# Side-chain replacements in a minibinder directed at TsaE

The starting design was a 64-residue helical minibinder, modelled with its second and third helices against a loop-rich surface of the tRNA threonylcarbamoyladenosine biosynthesis protein TsaE from Actinomycetes.

Target sequence: MTDGAFVVEARLPTAAATERLGASLAGLLRRGDVVVLTGPLGAGKTTLTRGLGAALDVRGGVSSPTFVLARTHPPLGDGPALVHVDAYRLADALELDDLDLDLDVSVTVIEWGRDVVDVLTDSWLDIELERPRADDGDTPRPADGADPEDDDHDVPRGVRVTAIGDRWRSPDTLAELRAAVAGAGDVDARD

Starting binder sequence: GKREEIRALLEEEKERFLANGKRDPEEFAYSLRRAIFAVAGEDEELREFAREINREFIEFLENQ

In silico complex, binder last:
């Protein structure tokens, strides 16, 4: 049941802030947790996942899966694996369920999975990343020859995190989530 | 009927994608999948048809 879902918003001033958000969320996430990412190309979905994977200390570079639905990054230590799913190519939600994802040992990140995540779990974090926008409202253009997937823009983008399900009910847990999201947007708060 | 509705959604989404300058194919793929499975509901024959339509759209996006 998702009644009373908790929502927190922030602005991420740079790609580095997006990566820090991923790293901060890793500190809250446990085996079995699922994160859904939604946002256009260049909004930072893979950058956030890279930060999360690095903080979980998983093997391998994080990039969007190519020609597969899922990629598993085993942990280097005793932490969870990272399962990274790109769901936009799914023909049907049942294909996600058929992947037999090992949620019990993993933190699972699903790009473009908002409409299909409920075949896997009743609880997840839903993260929406806005297209980066300069202060005048224009969308930044990539540099000539730049990969459109690169999130190298030093322009702000919004993030909205919604906590769904019983895993995210505890007020202490939600306070930690709020702090992680707000802290990622504040480059001057470093010690 | 509903098959006609699903096919119309495909053609409309193709038009919107092209009008958007062929940008953000993932967003359009996501949008169509949500719309066509909402129409198909729990009907297995319609869901199978929706899967075929979704595959057609993914191929369309990849050939742009």
């Amino acid at each position: 049941m998702t009644d009373g879902a908790f929502v927190v918003e922030a602005r991420l001033p740079t790609a580095a802030a997006t990566e820090r958000l991923g790293a901060s969320l890793a500190g809250l996430l446990r085996r079995g947790d699922v994160v859904v990412l939604t946002g256009p190309l260049g909004a930072g979905k893979t950058t956030l996942t890279r930060g999360l994977g690095a903080a979980l200390d998983v093997r391998g570079g994080v990039s969007s899966p190519t020609f597969v639905l899922a990629r598993t990054h085993p942990p280097l230590g005793d932490g969870p694996a990272l399962v990274h799913v790109d769901a936009y190519r799914l023909a049907d939600a049942l294909e996600l369920d058929d992947l037999d994802l090992d949620l019990d040992v993993s933190v699972t990140v699903i790009e473009w999975g908002r409409d299909v995540v409920d075949v896997l779990t009743d609880s997840w974090l839903d993260i929406e990343l806005e297209r980066p926008r300069a202060d005048d409202g224009d969308t930044p253009r990539p540099a000539d020859g730049a990969d459109p997937e690169d999130d190298d823009h030093d322009v702000p983008r919004g993030v909205r995190v919604t906590a769904i399900g019983d895993r995210w009910r505890s007020p202490d847990t939600l306070a930690e989530l709020r702090a992680a999201v707000a802290g990622a947007g504040d480059v001057d708060a470093r010690d | 009927g509903k098959r006609e509705e699903i096919r119309a959604l495909l053609e409309e989404e193709k038009e919107r994608f092209l009008a958007n300058g062929k940008r953000d194919p993932e967003e359009f793929a996501y949008s169509l999948r949500r719309a066509i499975f909402a129409v198909a509901g729990e009907d297995e024959e319609l869901r199978e048809f929706a899967r075929e339509i979704n595959r057609e759209f993914i191929e369309f996006l990849e050939n742009q």

On binder helix 2, Glu26, Glu27 and Tyr30 gathered around target Trp112, while binder Arg33 hydrogen-bonded to the target backbone. Helix 3 ran past target Arg89, Ala91 and Asp92, and binder Asp24, in the loop preceding helix 2, paired with target Arg131. All structures and outcomes were computed, and none was confirmed by experiment.

## 1. p.Tyr30Trp

Predicted engagement of the target by the p.Tyr30Trp variant waned. In the starting design, binder Tyr30 on helix 2 lay against target Trp112, Arg114 and Asp115. The variant could not be placed reliably, so its contacts were unknown, although the larger indole may have fitted this space poorly. Tyrosine was retained.

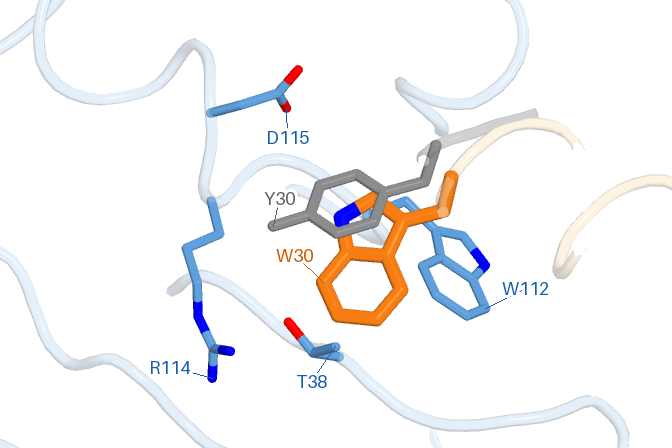
The p.Tyr30Trp replacement beside target Thr38, Trp112, Arg114 and Asp115, with the old side chain in gray, the new one in orange and target residues in blue. The close-ups each come from a single predicted structure, whose polar contacts are dashed; some don't hold up in repeat predictions, and the text doesn't count them.

## 2. p.Arg33Met

Against the target, the p.Arg33Met form was predicted to perform worse than the running best. From helix 2, binder Arg33 had hydrogen-bonded to the backbone of target Ala87, Leu90 and Trp112 and formed a salt bridge with target Asp115. Methionine has neither the charge nor the hydrogen-bond donors for this role, which probably explained why no dependable binding mode emerged. Arginine was kept.

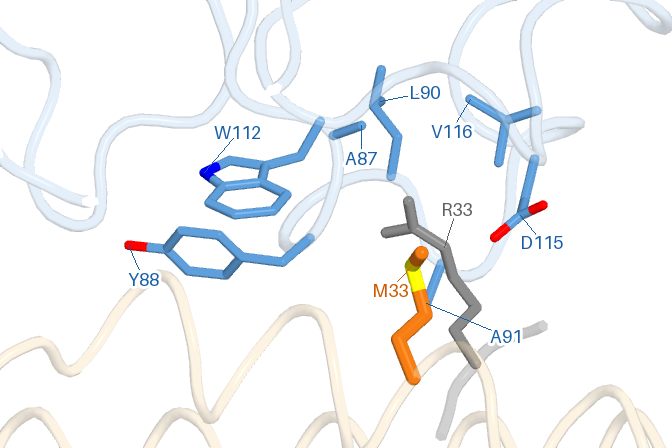
The p.Arg33Met replacement among target Ala87, Tyr88, Leu90, Ala91, Trp112, Asp115 and Val116.

## 3. p.Phe37His

The binder with p.Phe37His was expected to bind less avidly than the running best. Binder Phe37, further along helix 2, had rested on target Ala91 and Asp92. Histidine offered a smaller, more polar ring, but the modelled complex was too uncertain to show why it fared worse. The replacement was dropped.

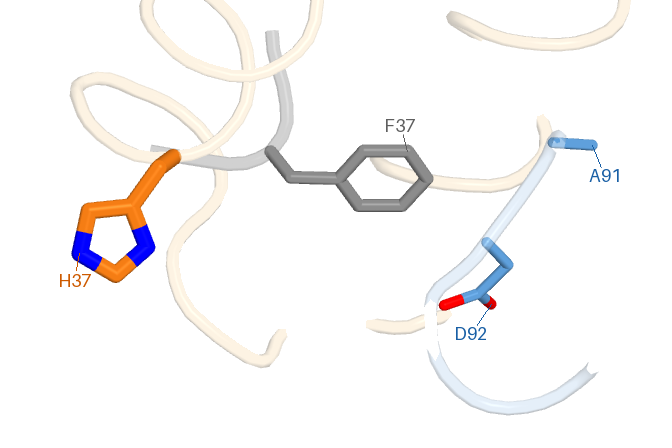
The p.Phe37His variant laid onto the earlier design's pose, with target Ala91 and Asp92.

## 4. p.Glu62Arg

When introduced into this binder, p.Glu62Arg impaired predicted binding. Binder Glu62, near the end of helix 3, had formed a salt bridge with target Arg89. Reversing the charge presumably exchanged attraction for repulsion, though the variant's position on the target was unresolved. The starting design remained the running best.

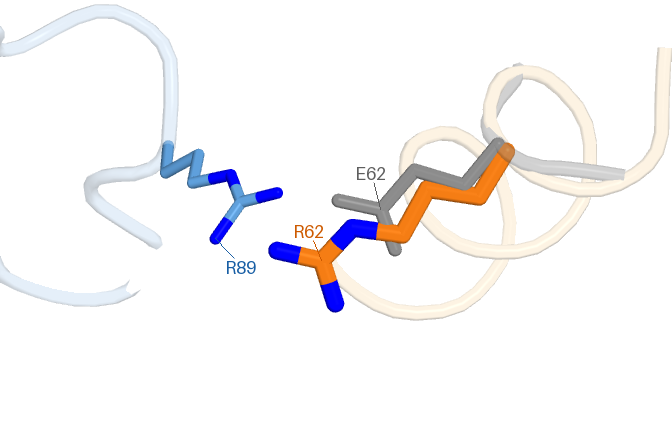
The p.Glu62Arg variant superimposed on the earlier design's pose, next to target Arg89.

## 5. p.Glu26Lys

Modelled engagement of the target by the p.Glu26Lys variant intensified greatly. Binder Glu26, early in helix 2, had formed a salt bridge with target Lys45 and a hydrogen bond with Trp112, but sat close to the like charge of target Asp86. Lysine gave up those bonds while still lying against target Tyr88 and Trp112. It also formed salt bridges with target Asp86 and Glu149 and a hydrogen bond with Thr66.

Elsewhere, binder Glu27 paired with target Arg131 and binder Glu62 gained a hydrogen bond to target Tyr88, whereas binder Asn54 lost its bond to the backbone of target Ala91. The improvement most likely came from turning repulsion at target Asp86 into attraction while keeping an aliphatic stem beside the aromatic rings. This variant became the running best.

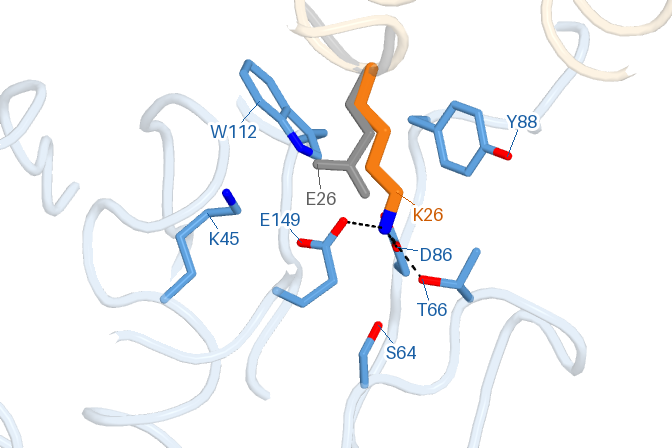
The p.Glu26Lys replacement with target Lys45, Ser64, Thr66, Asp86, Tyr88, Trp112 and Glu149.

## 6. p.Glu62Met

The p.Glu62Met form performed far worse than the running best in the predictions. Binder Glu62 had engaged target Arg89 through a salt bridge and Tyr88 through a hydrogen bond, and with methionine no well-defined complex was obtained. Because both a neutral and a positive side chain had now fared worse here, the carboxylate itself appeared to matter. Glutamate was retained.

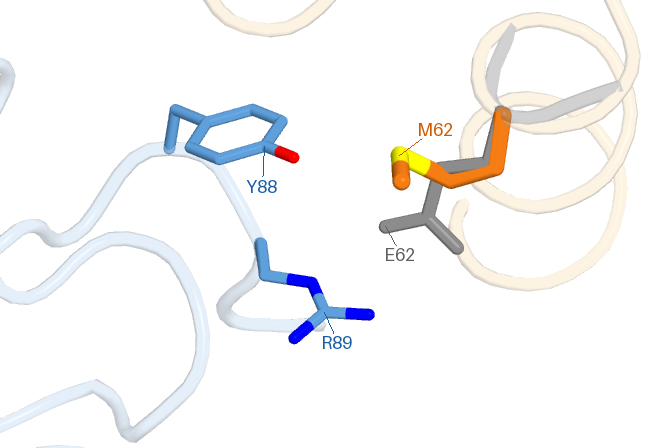
The p.Glu62Met variant laid onto the earlier design's pose, with target Tyr88 and Arg89.

## 7. p.Ile58Tyr

The binder with p.Ile58Tyr was predicted to bind less avidly than the running best. Binder Ile58 on helix 3 had touched target Tyr88 and Arg89. Tyrosine kept the contact with Arg89 and hydrogen-bonded to it, but no longer met target Tyr88, which also lost its bond to binder Glu62.

Binder Arg34 additionally came near the like charge of target Arg114. These costs may have outweighed the gains, which included packing of binder Lys26 against target Asp86 and a restored bond from binder Asn54 to the backbone of target Ala91. Isoleucine was kept.

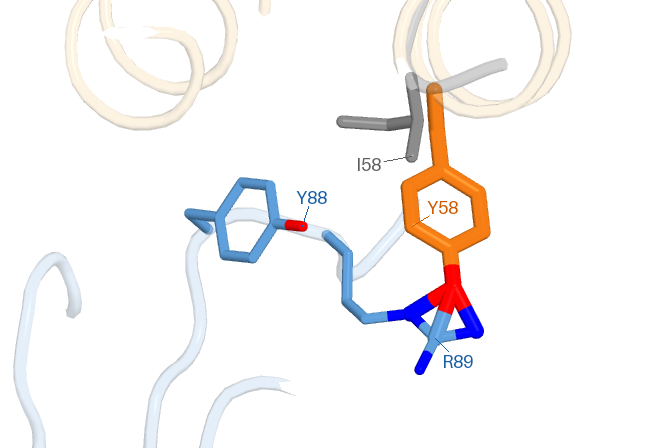
The p.Ile58Tyr replacement beside target Tyr88 and Arg89.

## 8. p.Asp24Lys

Introducing p.Asp24Lys severely impaired computed binding. The binder's loop residue Asp24 had formed a salt bridge with target Arg131, and the variant had no trustworthy placement. Lysine may have been repelled by that arginine. Aspartate also often stabilizes the start of a following helix, so an effect on the binder's own structure was possible. The replacement was discarded.

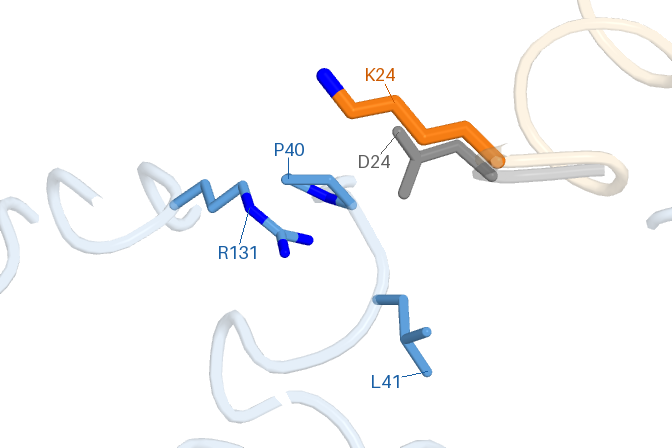
The p.Asp24Lys replacement with target Pro40, Leu41 and Arg131.

## 9. p.Phe37Arg

With p.Phe37Arg, predicted engagement of the target persisted essentially unchanged. Binder residue 37 exchanged its packing against target Ala91 and Asp92 for a hydrogen bond to the backbone of target Asp115. Binder Tyr30 lost contact with that aspartate, and binder Glu62 lost its bond to target Tyr88. Gains and losses seemed to balance, and the running best kept phenylalanine.

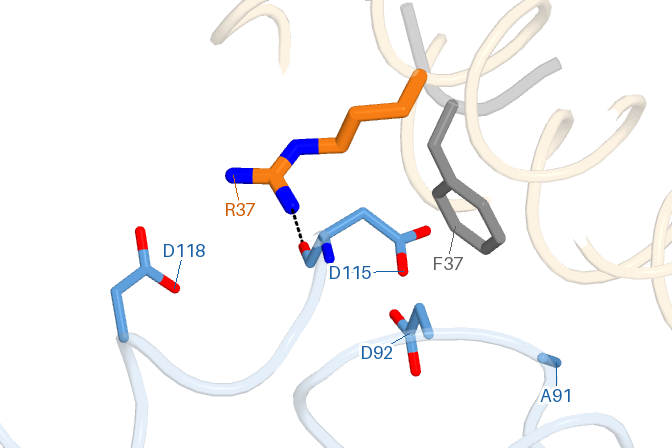
The p.Phe37Arg replacement with target Ala91, Asp92, Asp115 and Asp118.

## 10. p.Tyr30His

Against the target, the p.Tyr30His form was computed to perform far worse than the running best. Binder Tyr30 had spanned target Trp112, Arg114 and Asp115, whereas the histidine variant's orientation remained uncertain. Together with the tryptophan result, this suggested that aromatic character alone was insufficient and that the site suited the size and shape of tyrosine, which was retained.

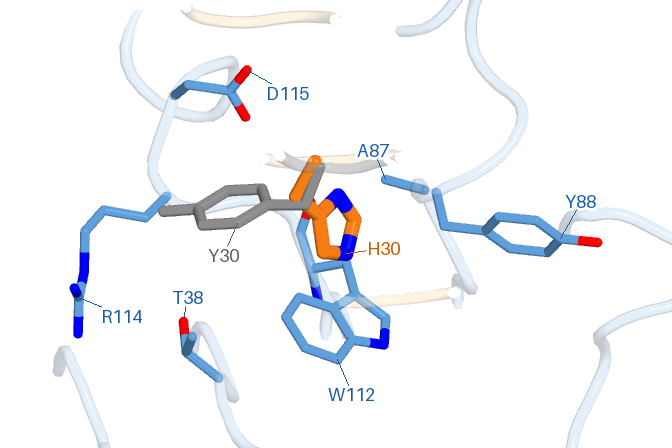
The p.Tyr30His variant superimposed on the earlier design's pose, with target Thr38, Ala87, Tyr88, Trp112, Arg114 and Asp115.

## 11. p.Lys26Trp

The binder with p.Lys26Trp was expected to bind much less avidly than the running best. Binder Lys26 had combined packing against target Tyr88 and Trp112 with polar bonds to target Thr66, Asp86 and Glu149. No credible arrangement was found with tryptophan, which could not supply the salt bridges and may have been too bulky. Lysine stayed in place.

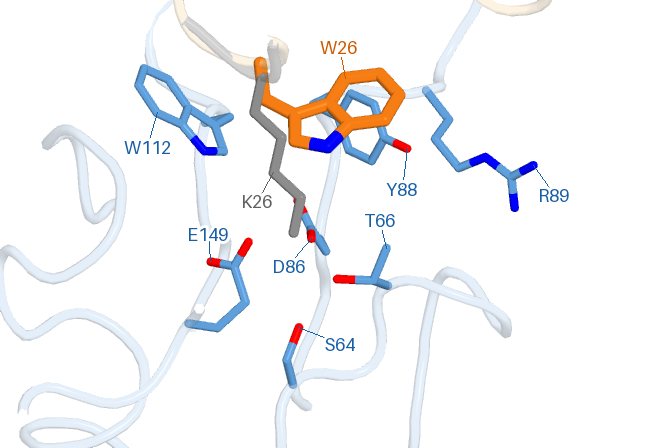
The p.Lys26Trp variant laid onto the earlier design's pose, with target residues including Thr66, Asp86, Tyr88, Trp112 and Glu149.

## 12. p.Glu27Tyr

When introduced into the running best, p.Glu27Tyr improved predicted binding. Binder Glu27 on helix 2 had lain against target Trp112 and paired with target Arg131, and tyrosine kept only the Trp112 contact. Binder Asp24 also left target Arg131, settling against target Pro40 and Leu41 and hydrogen-bonding to the Leu41 backbone. Binder Glu62 lost its bond to target Tyr88.

An aromatic neighbor for the target tryptophan, the new loop contacts, or both may have been worth more than the lost bonds. The replacement was carried forward alongside p.Glu26Lys.

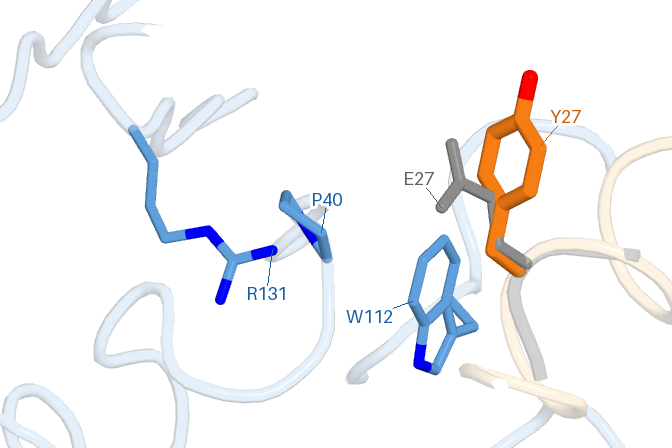
The p.Glu27Tyr replacement with target Pro40, Trp112 and Arg131.

## 13. p.Phe37Gln

Modelled engagement by the p.Phe37Gln variant stayed about the same. In the running best, binder Phe37 now touched only target Asp92, and glutamine instead hydrogen-bonded to the backbone of target Ala91. Binder Arg33 gained contact with that alanine, but binder Asn54 lost its bonds to the backbone of target Leu90 and Ala91. The exchange apparently brought no net benefit and was not adopted.

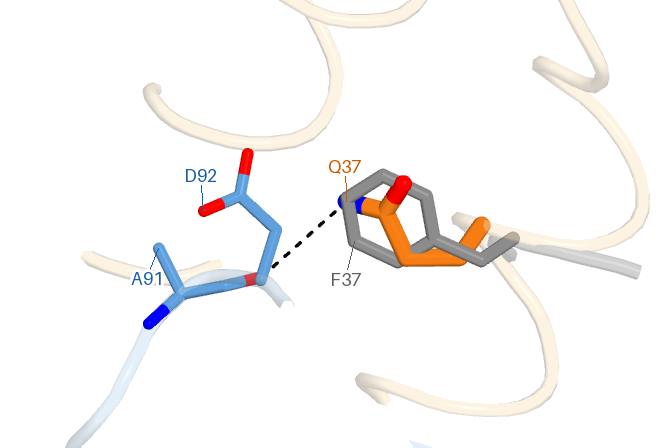
The p.Phe37Gln replacement beside target Ala91 and Asp92.

## 14. p.Arg16Leu

The p.Arg16Leu form was predicted to perform worse than the running best. Binder residue 16 lay on helix 1 and made no persistent contact with the target as either arginine or leucine, so the interface contacts did not explain the result. An indirect effect through the binder's fold or overall charge was possible. Arginine was kept.

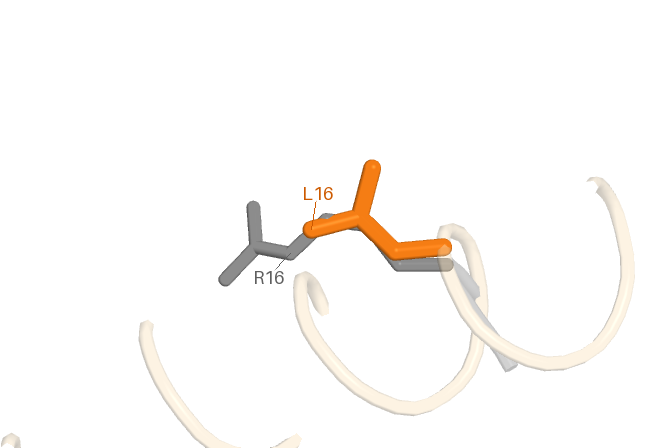
The p.Arg16Leu replacement, with no target residue near enough to be drawn.

## 15. p.Asn54Phe

The binder with p.Asn54Phe was expected to bind about as avidly as the running best. On helix 3, binder Asn54 had hydrogen-bonded to the backbone of target Leu90 and Ala91. Phenylalanine instead lay across target Arg89, Leu90 and Ala91, while binder Arg33 gained a bond to the backbone of target Tyr88. These contacts plausibly compensated for the lost hydrogen bonds, and the running best was unchanged.

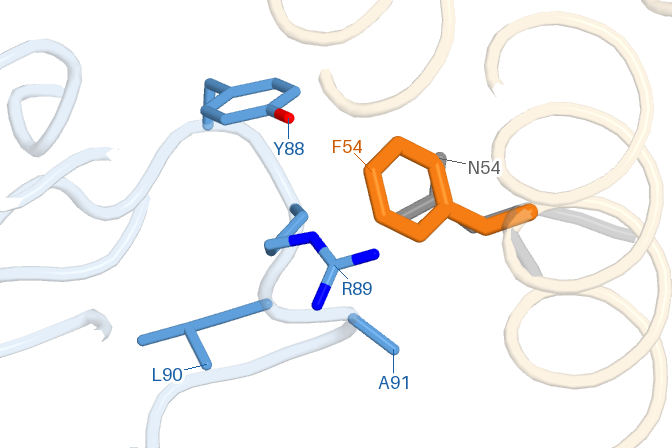
The p.Asn54Phe replacement with target Tyr88, Arg89, Leu90 and Ala91.

## The resulting design

The best design overall carried p.Glu26Lys + p.Glu27Tyr. Its interface was modelled with confidence, and its predicted binding was far better than that of the starting design.

Final binder sequence: GKREEIRALLEEEKERFLANGKRDPKYFAYSLRRAIFAVAGEDEELREFAREINREFIEFLENQ

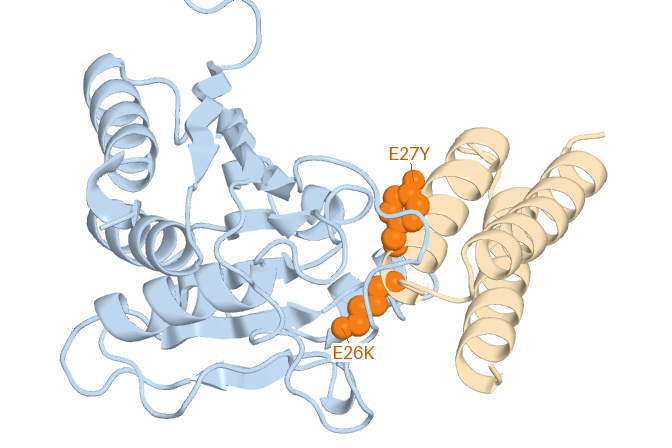
The whole final complex, with the target in pale blue, the binder in pale orange and the side chains that differ from the start as orange spheres.

## What the predictions favored

The predictions favored a binder whose helix 2 lay against target Trp112 and complemented the nearby acidic residues. Binder position 26 did best with a slender, positive lysine reaching target Asp86, and position 27 with tyrosine against target Trp112. Tyrosine was preferred to a larger or smaller ring at binder position 30. At position 33, arginine, which bonded to the target's backbone and Asp115, was preferred to methionine.

Acidic residues were favored on either side of this core, with binder Asp24 beside target Pro40 and Leu41, and binder Glu62 opposite target Arg89. Isoleucine suited binder position 58 better than tyrosine. Binder positions 37 and 54 were more permissive: the former accepted arginine or glutamine without gain, although histidine fared worse in the starting design, and the latter accepted phenylalanine.

The predictions argued against an acidic or bulky aromatic residue at binder position 26, ring exchanges at 30, charge reversal at 24 or 62, and loss of charge at 33 or 62. They also cautioned against assuming that a residue outside the interface, such as binder Arg16, could be replaced freely.